# A nanobody against a Rhizobium setariae DUF1488 protein

The nanobody covered one face of a helix in the target, a DUF1488 family protein from Rhizobium setariae, along with neighbouring loops and both ends of the chain. This surface mixed charged and polar side chains with exposed leucine and valine.

Target sequence, possibly a single domain: MEAHVRRLLNYEQHHTPVGSMVVRFYHSGDQIRCYVRQTLADETGDKIFPGEGLDPEVALRLAANRLQDHPDQPIYIELSEGIQWNPDWVEDTAT

Starting nanobody: EVQLVESGGGLVQAGGSLRLSCAASGFTFSRYSMYWYRQAPGKEREWVAAITRGGNTYYADSVKGRFTISRDNSKNTVYLQMNSLKPEDTAVYYCNVNLGSGGSLGPDYWGQGTQVTVSS

A model of the two together, with the target as the first chain:
């Protein structure tokens, strides 16, 4: 099967296209949890997919699989205040 | 080369149980989350369950309480125990892994699938 690498971009409320797949990272106690949503033209009604409280690595893969027919579309990353990106969420192959 | 091989599918009556296995090779199994998906005829493929490299599990609402995902890193194998099966669980079940690397999600790999048929 041909390999395909999916881009991860920062979510920006007024610059992220409608229909975009967003993974939101938030604090749940002392842990970081995620949910996945799709932005809609109705700014009050973005579609939140089932599976709130997900580990970051799971949320990212589920978002990617929802876009499997659109390999050129990125996933947008929305980090709540104080959360920094962790490369281990997308798995480093170094041992 | 990355390979995922599902087994354990079959025909079962409603209320019955099946245990699926997915044997993995070609990558460091213990470092990746593993996923089960299913696809019924004429429908989009849907996510069923996930297990993280640390063993945390997640399920689609339609299977919670009936299905259990597990892994055995010494055997490079992920399992799906399916109990209280319903006709709507009829589908081809696929094992999946995404081999991402720092800063991006990498390629998805899929097994060939194993057929599960639940008769009423």
């Amino acid at each position: 099967m041909e390999a395909h690498v999916r881009r991860l971009l920062n979510y920006e409320q007024h610059h992220t296209p409608v229909g975009s797949m967003v993974v939101r990272f938030y604090h749940s106690g002392d842990q970081i949890r995620c949910y996945v949503r799709q932005t809609l033209a109705d700014e009050t009604g973005d579609k939140i997919f089932p599976g709130e409280g997900l580990d970051p690595e799971v949320a990212l893969r589920l978002a990617a699989n929802r876009l499997q027919d659109h390999p050129d579309q990125p996933i947008y990353i929305e980090l709540s205040e104080g959360i920094q990106w962790n490369p281990d969420w997308v798995e480093d192959t170094a041992t | 080369e990355v390979q995922l091989v599902e087994s354990g599918g079959g025909l079962v009556q409603a209320g019955g149980s099946l245990r699926l296995s997915c044997a993995a090779s070609g990558f460091t199994f213990s470092r990746y989350s593993m996923y089960w998906y299913r696809q019924a005829p004429g429908k989009e493929r849907e996510w069923v369950a996930a297990i993280t490299r640390g063993g945390n599990t997640y399920y689609a609402d339609s299977v919670k309480g009936r299905f259990t995902i597990s892994r055995d890193n010494s055997k490079n194998t992920v399992y799906l125990q399916m109990n209280s099966l319903k006709p709507e669980d009829t589908a081809v079940y696929y094992c999946n892994v995404n081999l991402g690397s720092g800063g991006s999600l990498g390629p998805d790999y899929w097994g060939q699938g194993t057929q599960v048929t639940v008769s009423s």

Residues are numbered sequentially along each chain, without an antibody numbering scheme. All structures and binding outcomes are predictions, with no experimental measurements behind them. Each trial altered the nanobody and was compared with the baseline, the best design so far.

## Trial 1: glutamine in place of Ser33, serine in place of Pro107

The pair came out behind in the prediction. Ser33 in CDR1 had hydrogen-bonded to target Glu57, and Pro107 in CDR3 had rested against target Ala3. The variant could not be placed reliably, and neither substitution could be blamed individually.

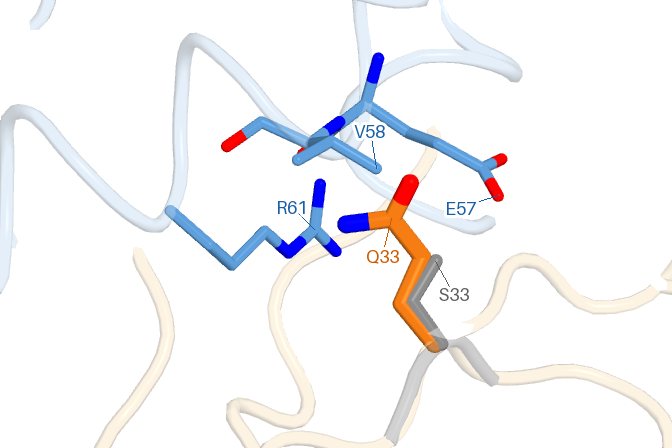
Glutamine (orange) in place of Ser33 (gray), overlaid on the baseline pose near target Glu57, Val58 and Arg61 (blue). Dashes in these pictures mark polar contacts in a single prediction; the text counts only contacts that most of the models share.

## Trial 2: glycine in place of Tyr35, leucine in place of Gly103

These substitutions were predicted to diminish binding. Tyr35 in CDR1 had lain against Arg61 and Leu62 of the target helix, while Gly103 in CDR3 only grazed target Leu8 and Val90. No dependable pose emerged, but removing the ring could have left a hollow.

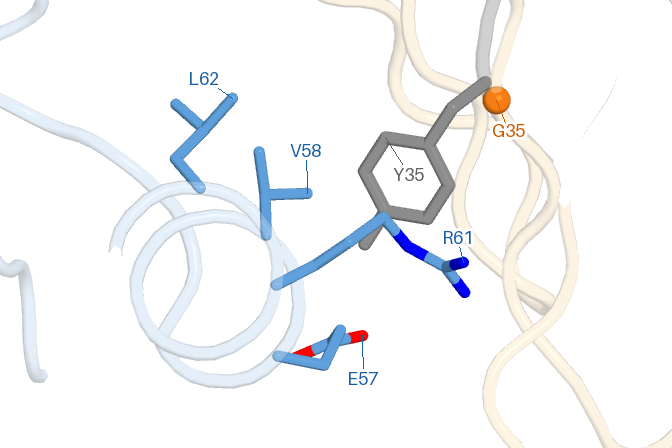
Glycine in place of Tyr35, near target Glu57, Val58, Arg61 and Leu62.

## Trial 3: valine in place of Thr52

The result was a predicted loss. Thr52 in CDR2 had sat against target Asp55 and Glu57. Valine keeps the shape but exchanges a hydroxyl for a methyl, probably a poor match for two carboxylates, although its placement was uncertain.

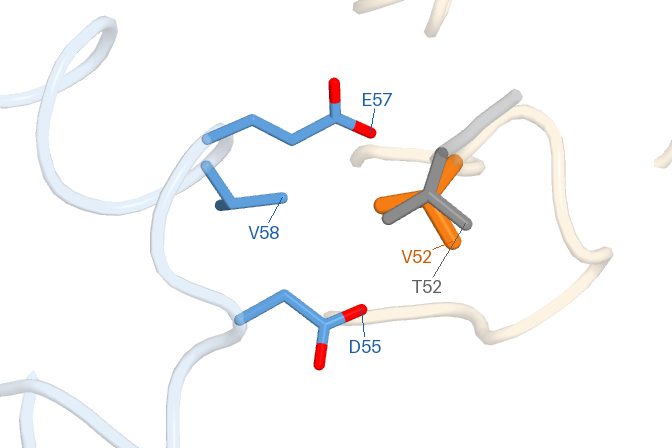
Valine in place of Thr52, beside target Asp55, Glu57 and Val58.

## Trial 4: isoleucine in place of Arg31, aspartate in place of Tyr35

This variant fell behind in the prediction and lacked a reliable pose. Arg31 in CDR1 had touched target Thr93. At position 35, aspartate might have complemented target Arg61, but offered little to cover Leu62. Either substitution could have been responsible.

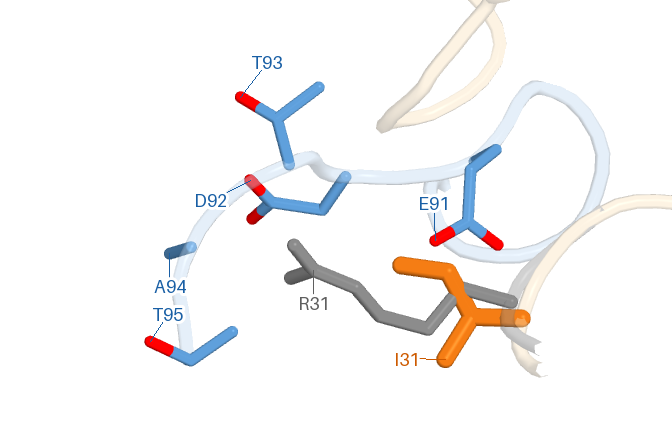
Isoleucine in place of Arg31, overlaid on the baseline pose near target Glu91 through Thr95.

## Trial 5: threonine in place of Pro107

Threonine was predicted to diminish binding. The proline's modest contact with target Ala3 hardly explained this, and the new arrangement was unresolved. Its ring may have restrained CDR3 in a useful shape.

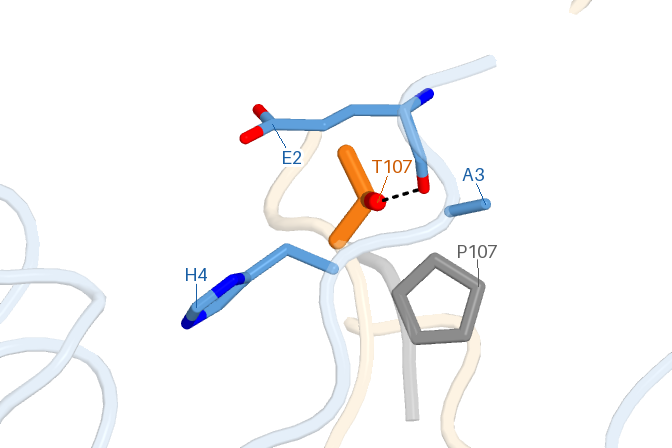
Threonine in place of Pro107, near target Glu2, Ala3 and His4.

## Trial 6: lysine in place of Tyr35

Lysine brought a predicted loss, with no trustworthy pose. It replaced a broad ring with a flexible chain, presumably covering target Leu62 less well and bringing positive charge near target Arg61.

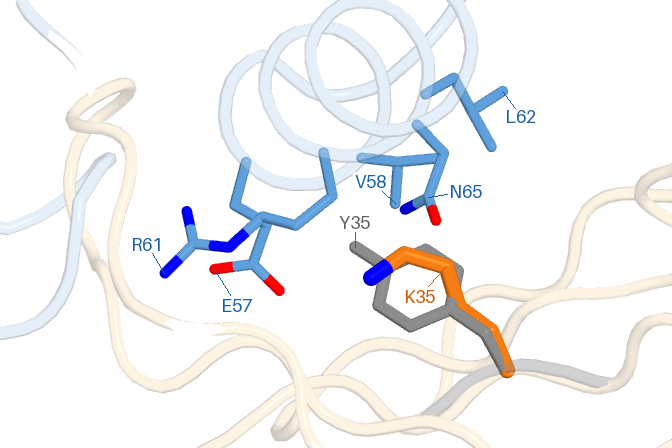
Lysine in place of Tyr35, overlaid on the baseline pose near target Glu57, Val58, Arg61, Leu62 and Asn65.

## Trial 7: tyrosine in place of Thr52, asparagine in place of Ser101

The pair probably came out behind in the prediction. Tyrosine may have been too bulky beside target Asp55 and Glu57. Ser101 in CDR3 had made a backbone-to-backbone hydrogen bond with target Val90, which asparagine could in principle preserve, but the pose was too uncertain to tell.

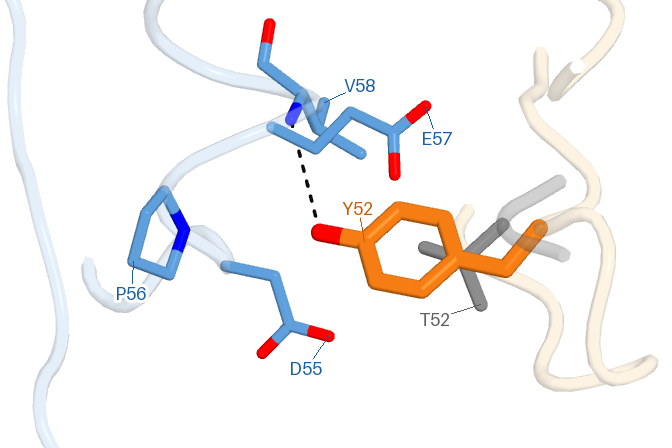
Tyrosine in place of Thr52, near target Asp55 through Val58.

## Trial 8: phenylalanine in place of Leu105

The prediction put phenylalanine behind. Leu105 in CDR3 had nestled among target Leu8, Leu60, Arg61 and Val90, its backbone hydrogen-bonded to that of target Arg6. The variant had no secure placement; a rigid ring may not have fitted this largely hydrophobic pocket.

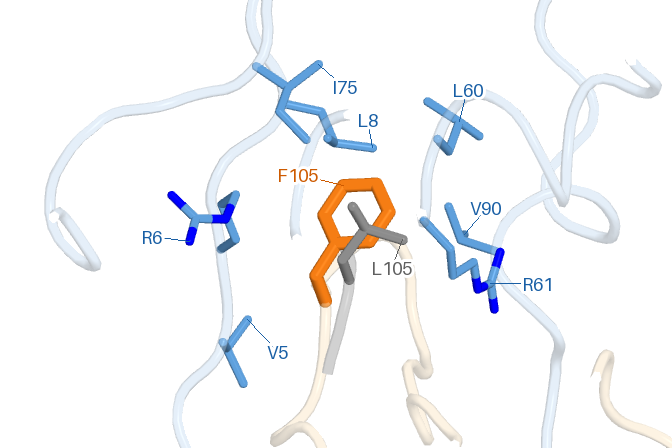
Phenylalanine in place of Leu105, overlaid on the baseline pose among target Arg6, Leu8, Leu60, Arg61 and Val90.

## Trial 9: arginine in place of Tyr35, glutamate in place of Asn98

Together these gave a predicted loss. Both Tyr35 and Asn98, in CDR3, had leaned on target Arg61. Opposite charges now replaced two neutral side chains, but without a reliable pose their effects remained unclear.

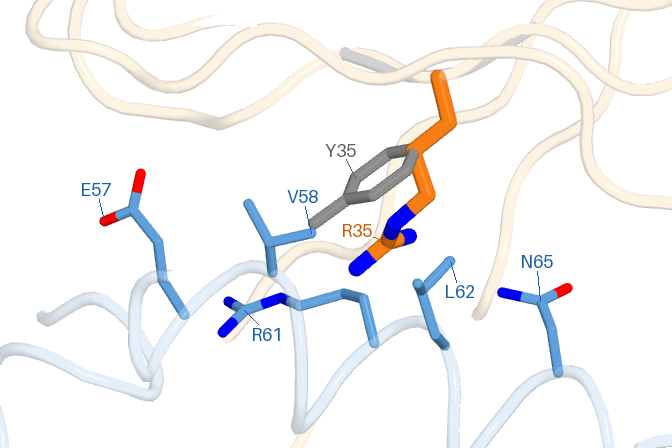
Arginine in place of Tyr35, overlaid on the baseline pose near target Glu57, Arg61, Leu62 and Asn65.

## Trial 10: tryptophan in place of Arg31, tyrosine in place of Leu105

The combination was predicted to diminish binding and could not be positioned with confidence. Tyrosine may have crowded the leucine's pocket, though tryptophan, replacing a contact with target Thr93, could also have contributed.

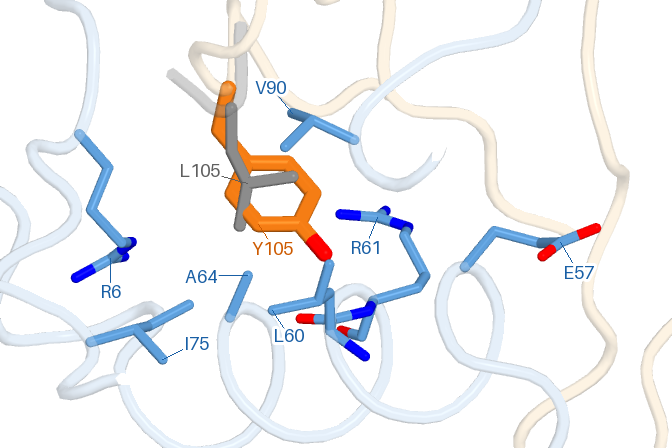
Tyrosine in place of Leu105, near target Arg6, Leu60, Arg61, Ala64 and Val90.

## Trial 11: arginine in place of Tyr35

Arginine alone came out behind in the prediction, so the glutamate of trial 9 was not needed for a loss. The pose was again uncertain. Lost aromatic packing and repulsion from target Arg61 were both plausible causes.

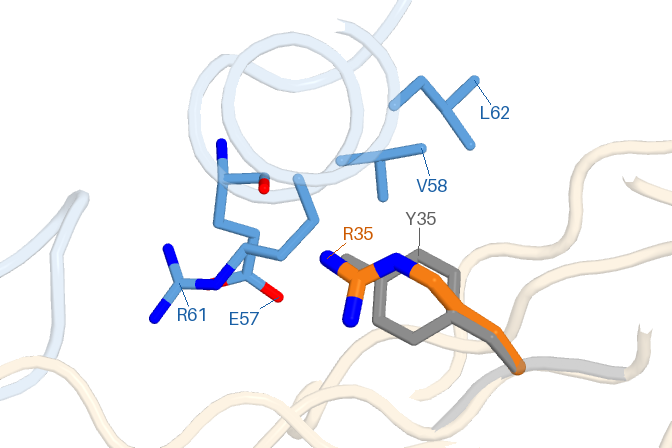
Arginine in place of Tyr35, overlaid on the baseline pose near target Glu57, Val58, Arg61 and Leu62.

## Trial 12: leucine in place of Gly100

A predicted loss followed. Gly100 in CDR3 had only brushed target Arg61, Val90 and Glu91, and leucine yielded no dependable pose. The loop may have needed glycine's small size or backbone freedom.

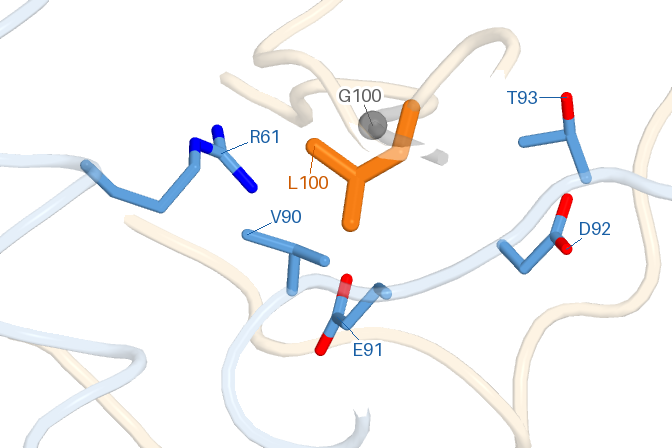
Leucine in place of Gly100, near target Arg61 and Val90 through Thr93.

## Trial 13: alanine in place of Pro107

Alanine was predicted to diminish binding, and its placement near target Ala3 was unresolved. With both a polar and a nonpolar replacement behind, proline's backbone restraint seemed the likelier explanation.

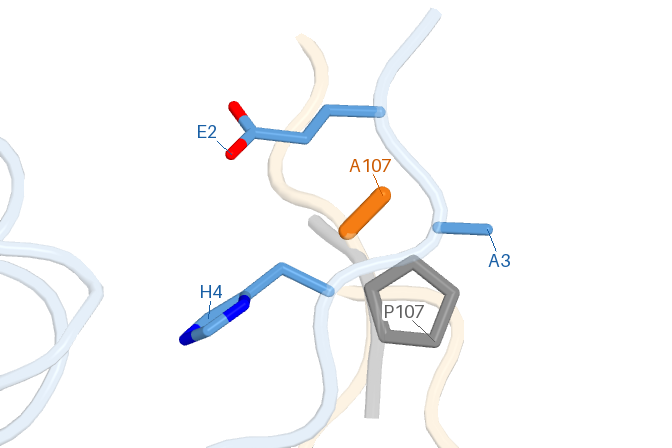
Alanine in place of Pro107, near target Glu2, Ala3 and His4.

## Trial 14: tyrosine in place of Asp108

Tyrosine was predicted to boost binding and entered the baseline. Asp108 in CDR3 had scarcely reached target Met1 and Asn65. The larger side chain lay against target Gln68 and hydrogen-bonded to its backbone, while nanobody Asn96 gained a hydrogen bond to target Asn65. Added reach at the end of the helix probably helped.

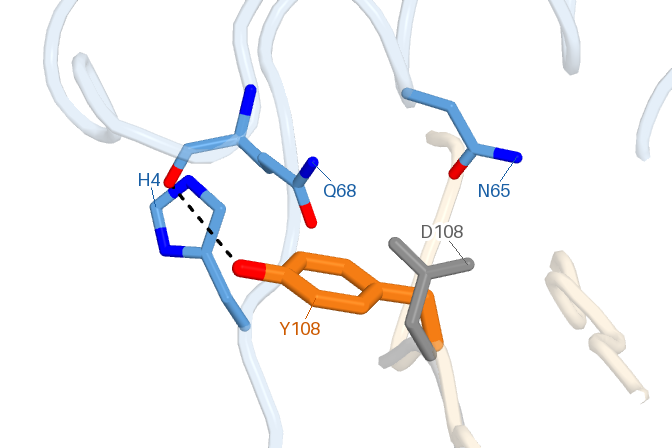
Tyrosine in place of Asp108, near target His4, Asn65 and Gln68.

## Trial 15: phenylalanine in place of Tyr35, methionine in place of Ala50

The pair came out behind in the prediction. Tyr35 had by now covered target Val58, Arg61 and Leu62; phenylalanine kept only Arg61. Met50 in CDR2 pressed on target Val58, which alanine had merely skimmed, but nanobody Asn56 and Tyr58 lost hydrogen bonds to target Asp55, and Tyr58 another to target Arg33. The missing hydroxyl or the added bulk could have shifted the fit.

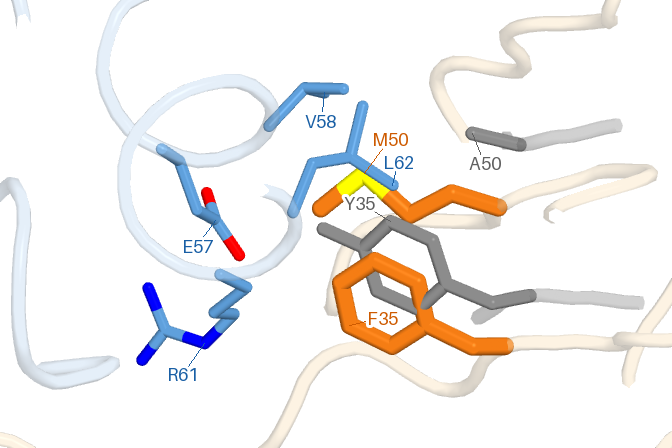
Phenylalanine in place of Tyr35 and methionine in place of Ala50, near target Glu57, Val58, Arg61 and Leu62.

## Trial 16: glutamine in place of Asn98

This gave a predicted gain and was carried forward. Both residues rested on target Arg61 and hydrogen-bonded to it through their own backbone, so the local contacts did not explain the gain. Nanobody Ala50 now packed against target Val58, suggesting that the longer amide allowed a subtly different seating.

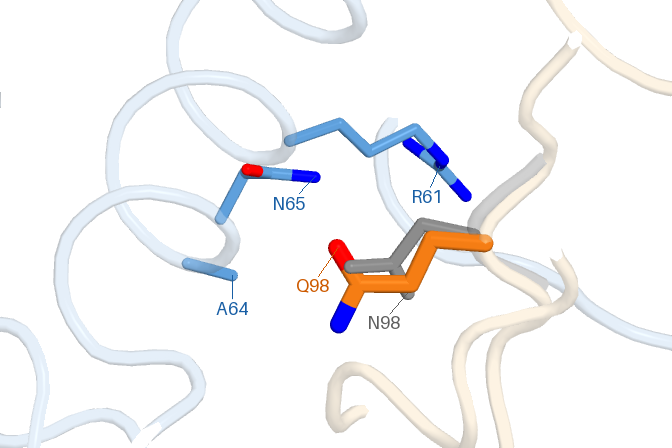
Glutamine in place of Asn98, near target Arg61, Ala64 and Asn65.

## Trial 17: asparagine in place of Tyr58, aspartate in place of Tyr108

The pair came out ahead in the prediction and became the baseline, undoing the substitution from trial 14. In CDR2, Asn58 gave up tyrosine's hydrogen bond to target Arg33 but kept contact with target Leu54 and Val58. It also bonded to both the backbone and side chain of target Asp55, a natural role for a small amide.

Tyr108 had by then reached target Arg6, Ala64, Asn65 and Gln68; aspartate instead touched and hydrogen-bonded to Asn65. Elsewhere, nanobody Trp47 met target Leu54, nanobody Arg53 bonded to the backbone of target Glu91, and nanobody Gln98 exchanged its backbone bond for a side-chain bond to the backbone of target Arg61. Neither substitution could take the credit alone.

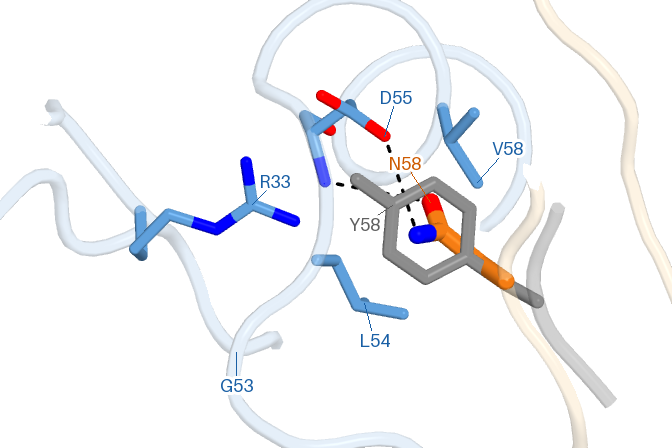
Asparagine in place of Tyr58, near target Arg33, Gly53, Leu54, Asp55 and Val58.

## Trial 18: valine in place of Tyr35

Valine produced a predicted loss. Apparently too short to replace the ring, it left target Val58 and barely reached Arg61 and Leu62. Nanobody Tyr32 and Ser33 gained contacts with target Glu91, but hydrogen bonds from nanobody Tyr37 to target Asn65 and from nanobody Arg53 to the Glu91 backbone disappeared.

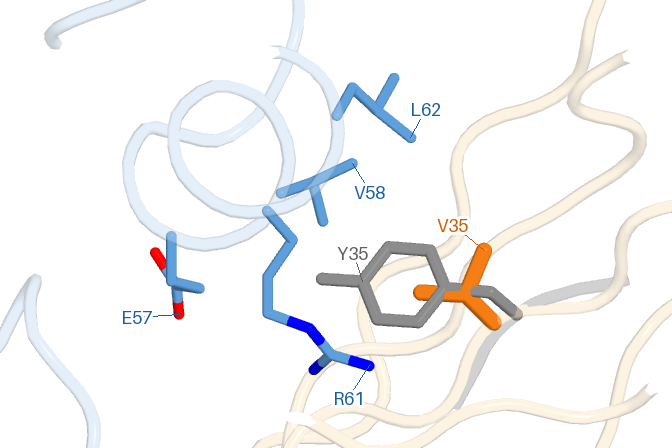
Valine in place of Tyr35, near target Glu57, Val58, Arg61 and Leu62.

## Trial 19: tyrosine in place of Leu105

Tyrosine was predicted to diminish binding sharply. Leucine had sat among target Leu60, Arg61, Ala64 and Val90, whereas tyrosine lay outside that pocket, grazing target His4 and Arg6. Nanobody Tyr35 also lost target Val58, and nanobody Arg53 lost its bond to the backbone of target Asp88. As with phenylalanine, the ring seemed not to fit.

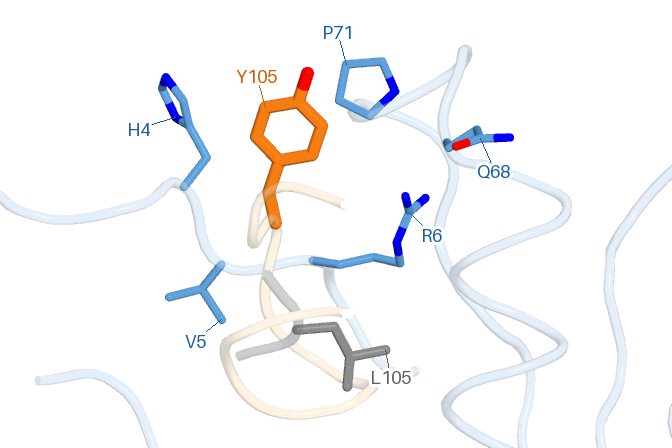
Tyrosine in place of Leu105, with the baseline nanobody overlaid on the new pose, near target His4, Val5, Arg6, Gln68 and Pro71.

## The resulting design

The best design came from trial 17. It was far ahead of the start in the prediction, with a confidently modelled interface, yet differed only by asparagine in place of Tyr58 and glutamine in place of Asn98.

Final nanobody: EVQLVESGGGLVQAGGSLRLSCAASGFTFSRYSMYWYRQAPGKEREWVAAITRGGNTNYADSVKGRFTISRDNSKNTVYLQMNSLKPEDTAVYYCNVQLGSGGSLGPDYWGQGTQVTVSS

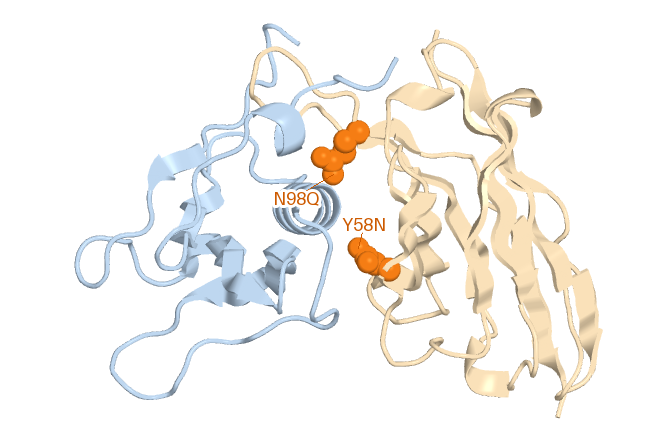
The final complex, with the target pale blue, the nanobody pale orange and side chains differing from the start as orange spheres.

## What this target wants from a binder

The predictions favored two nanobody side chains against the target helix: tyrosine at 35, spanning Val58, Arg61 and Leu62, and leucine at 105, in the pocket lined by Leu60, Arg61, Ala64 and Val90. Framework Tyr37, Trp47 and Trp110 added contacts but were never varied.

Around that core, they favored modest polar side chains: threonine at 52 beside target Asp55 and Glu57, glutamine at 98 against target Arg61, and asparagine at 58 bonding to target Asp55. That asparagine was tested only together with the return of aspartate at 108, a position where tyrosine had also given a predicted gain.

They argued against small or charged replacements for nanobody Tyr35, aromatic rings at 105 and valine at 52. They also favored keeping Gly100 and Pro107, probably for the shape of CDR3 more than for direct contact.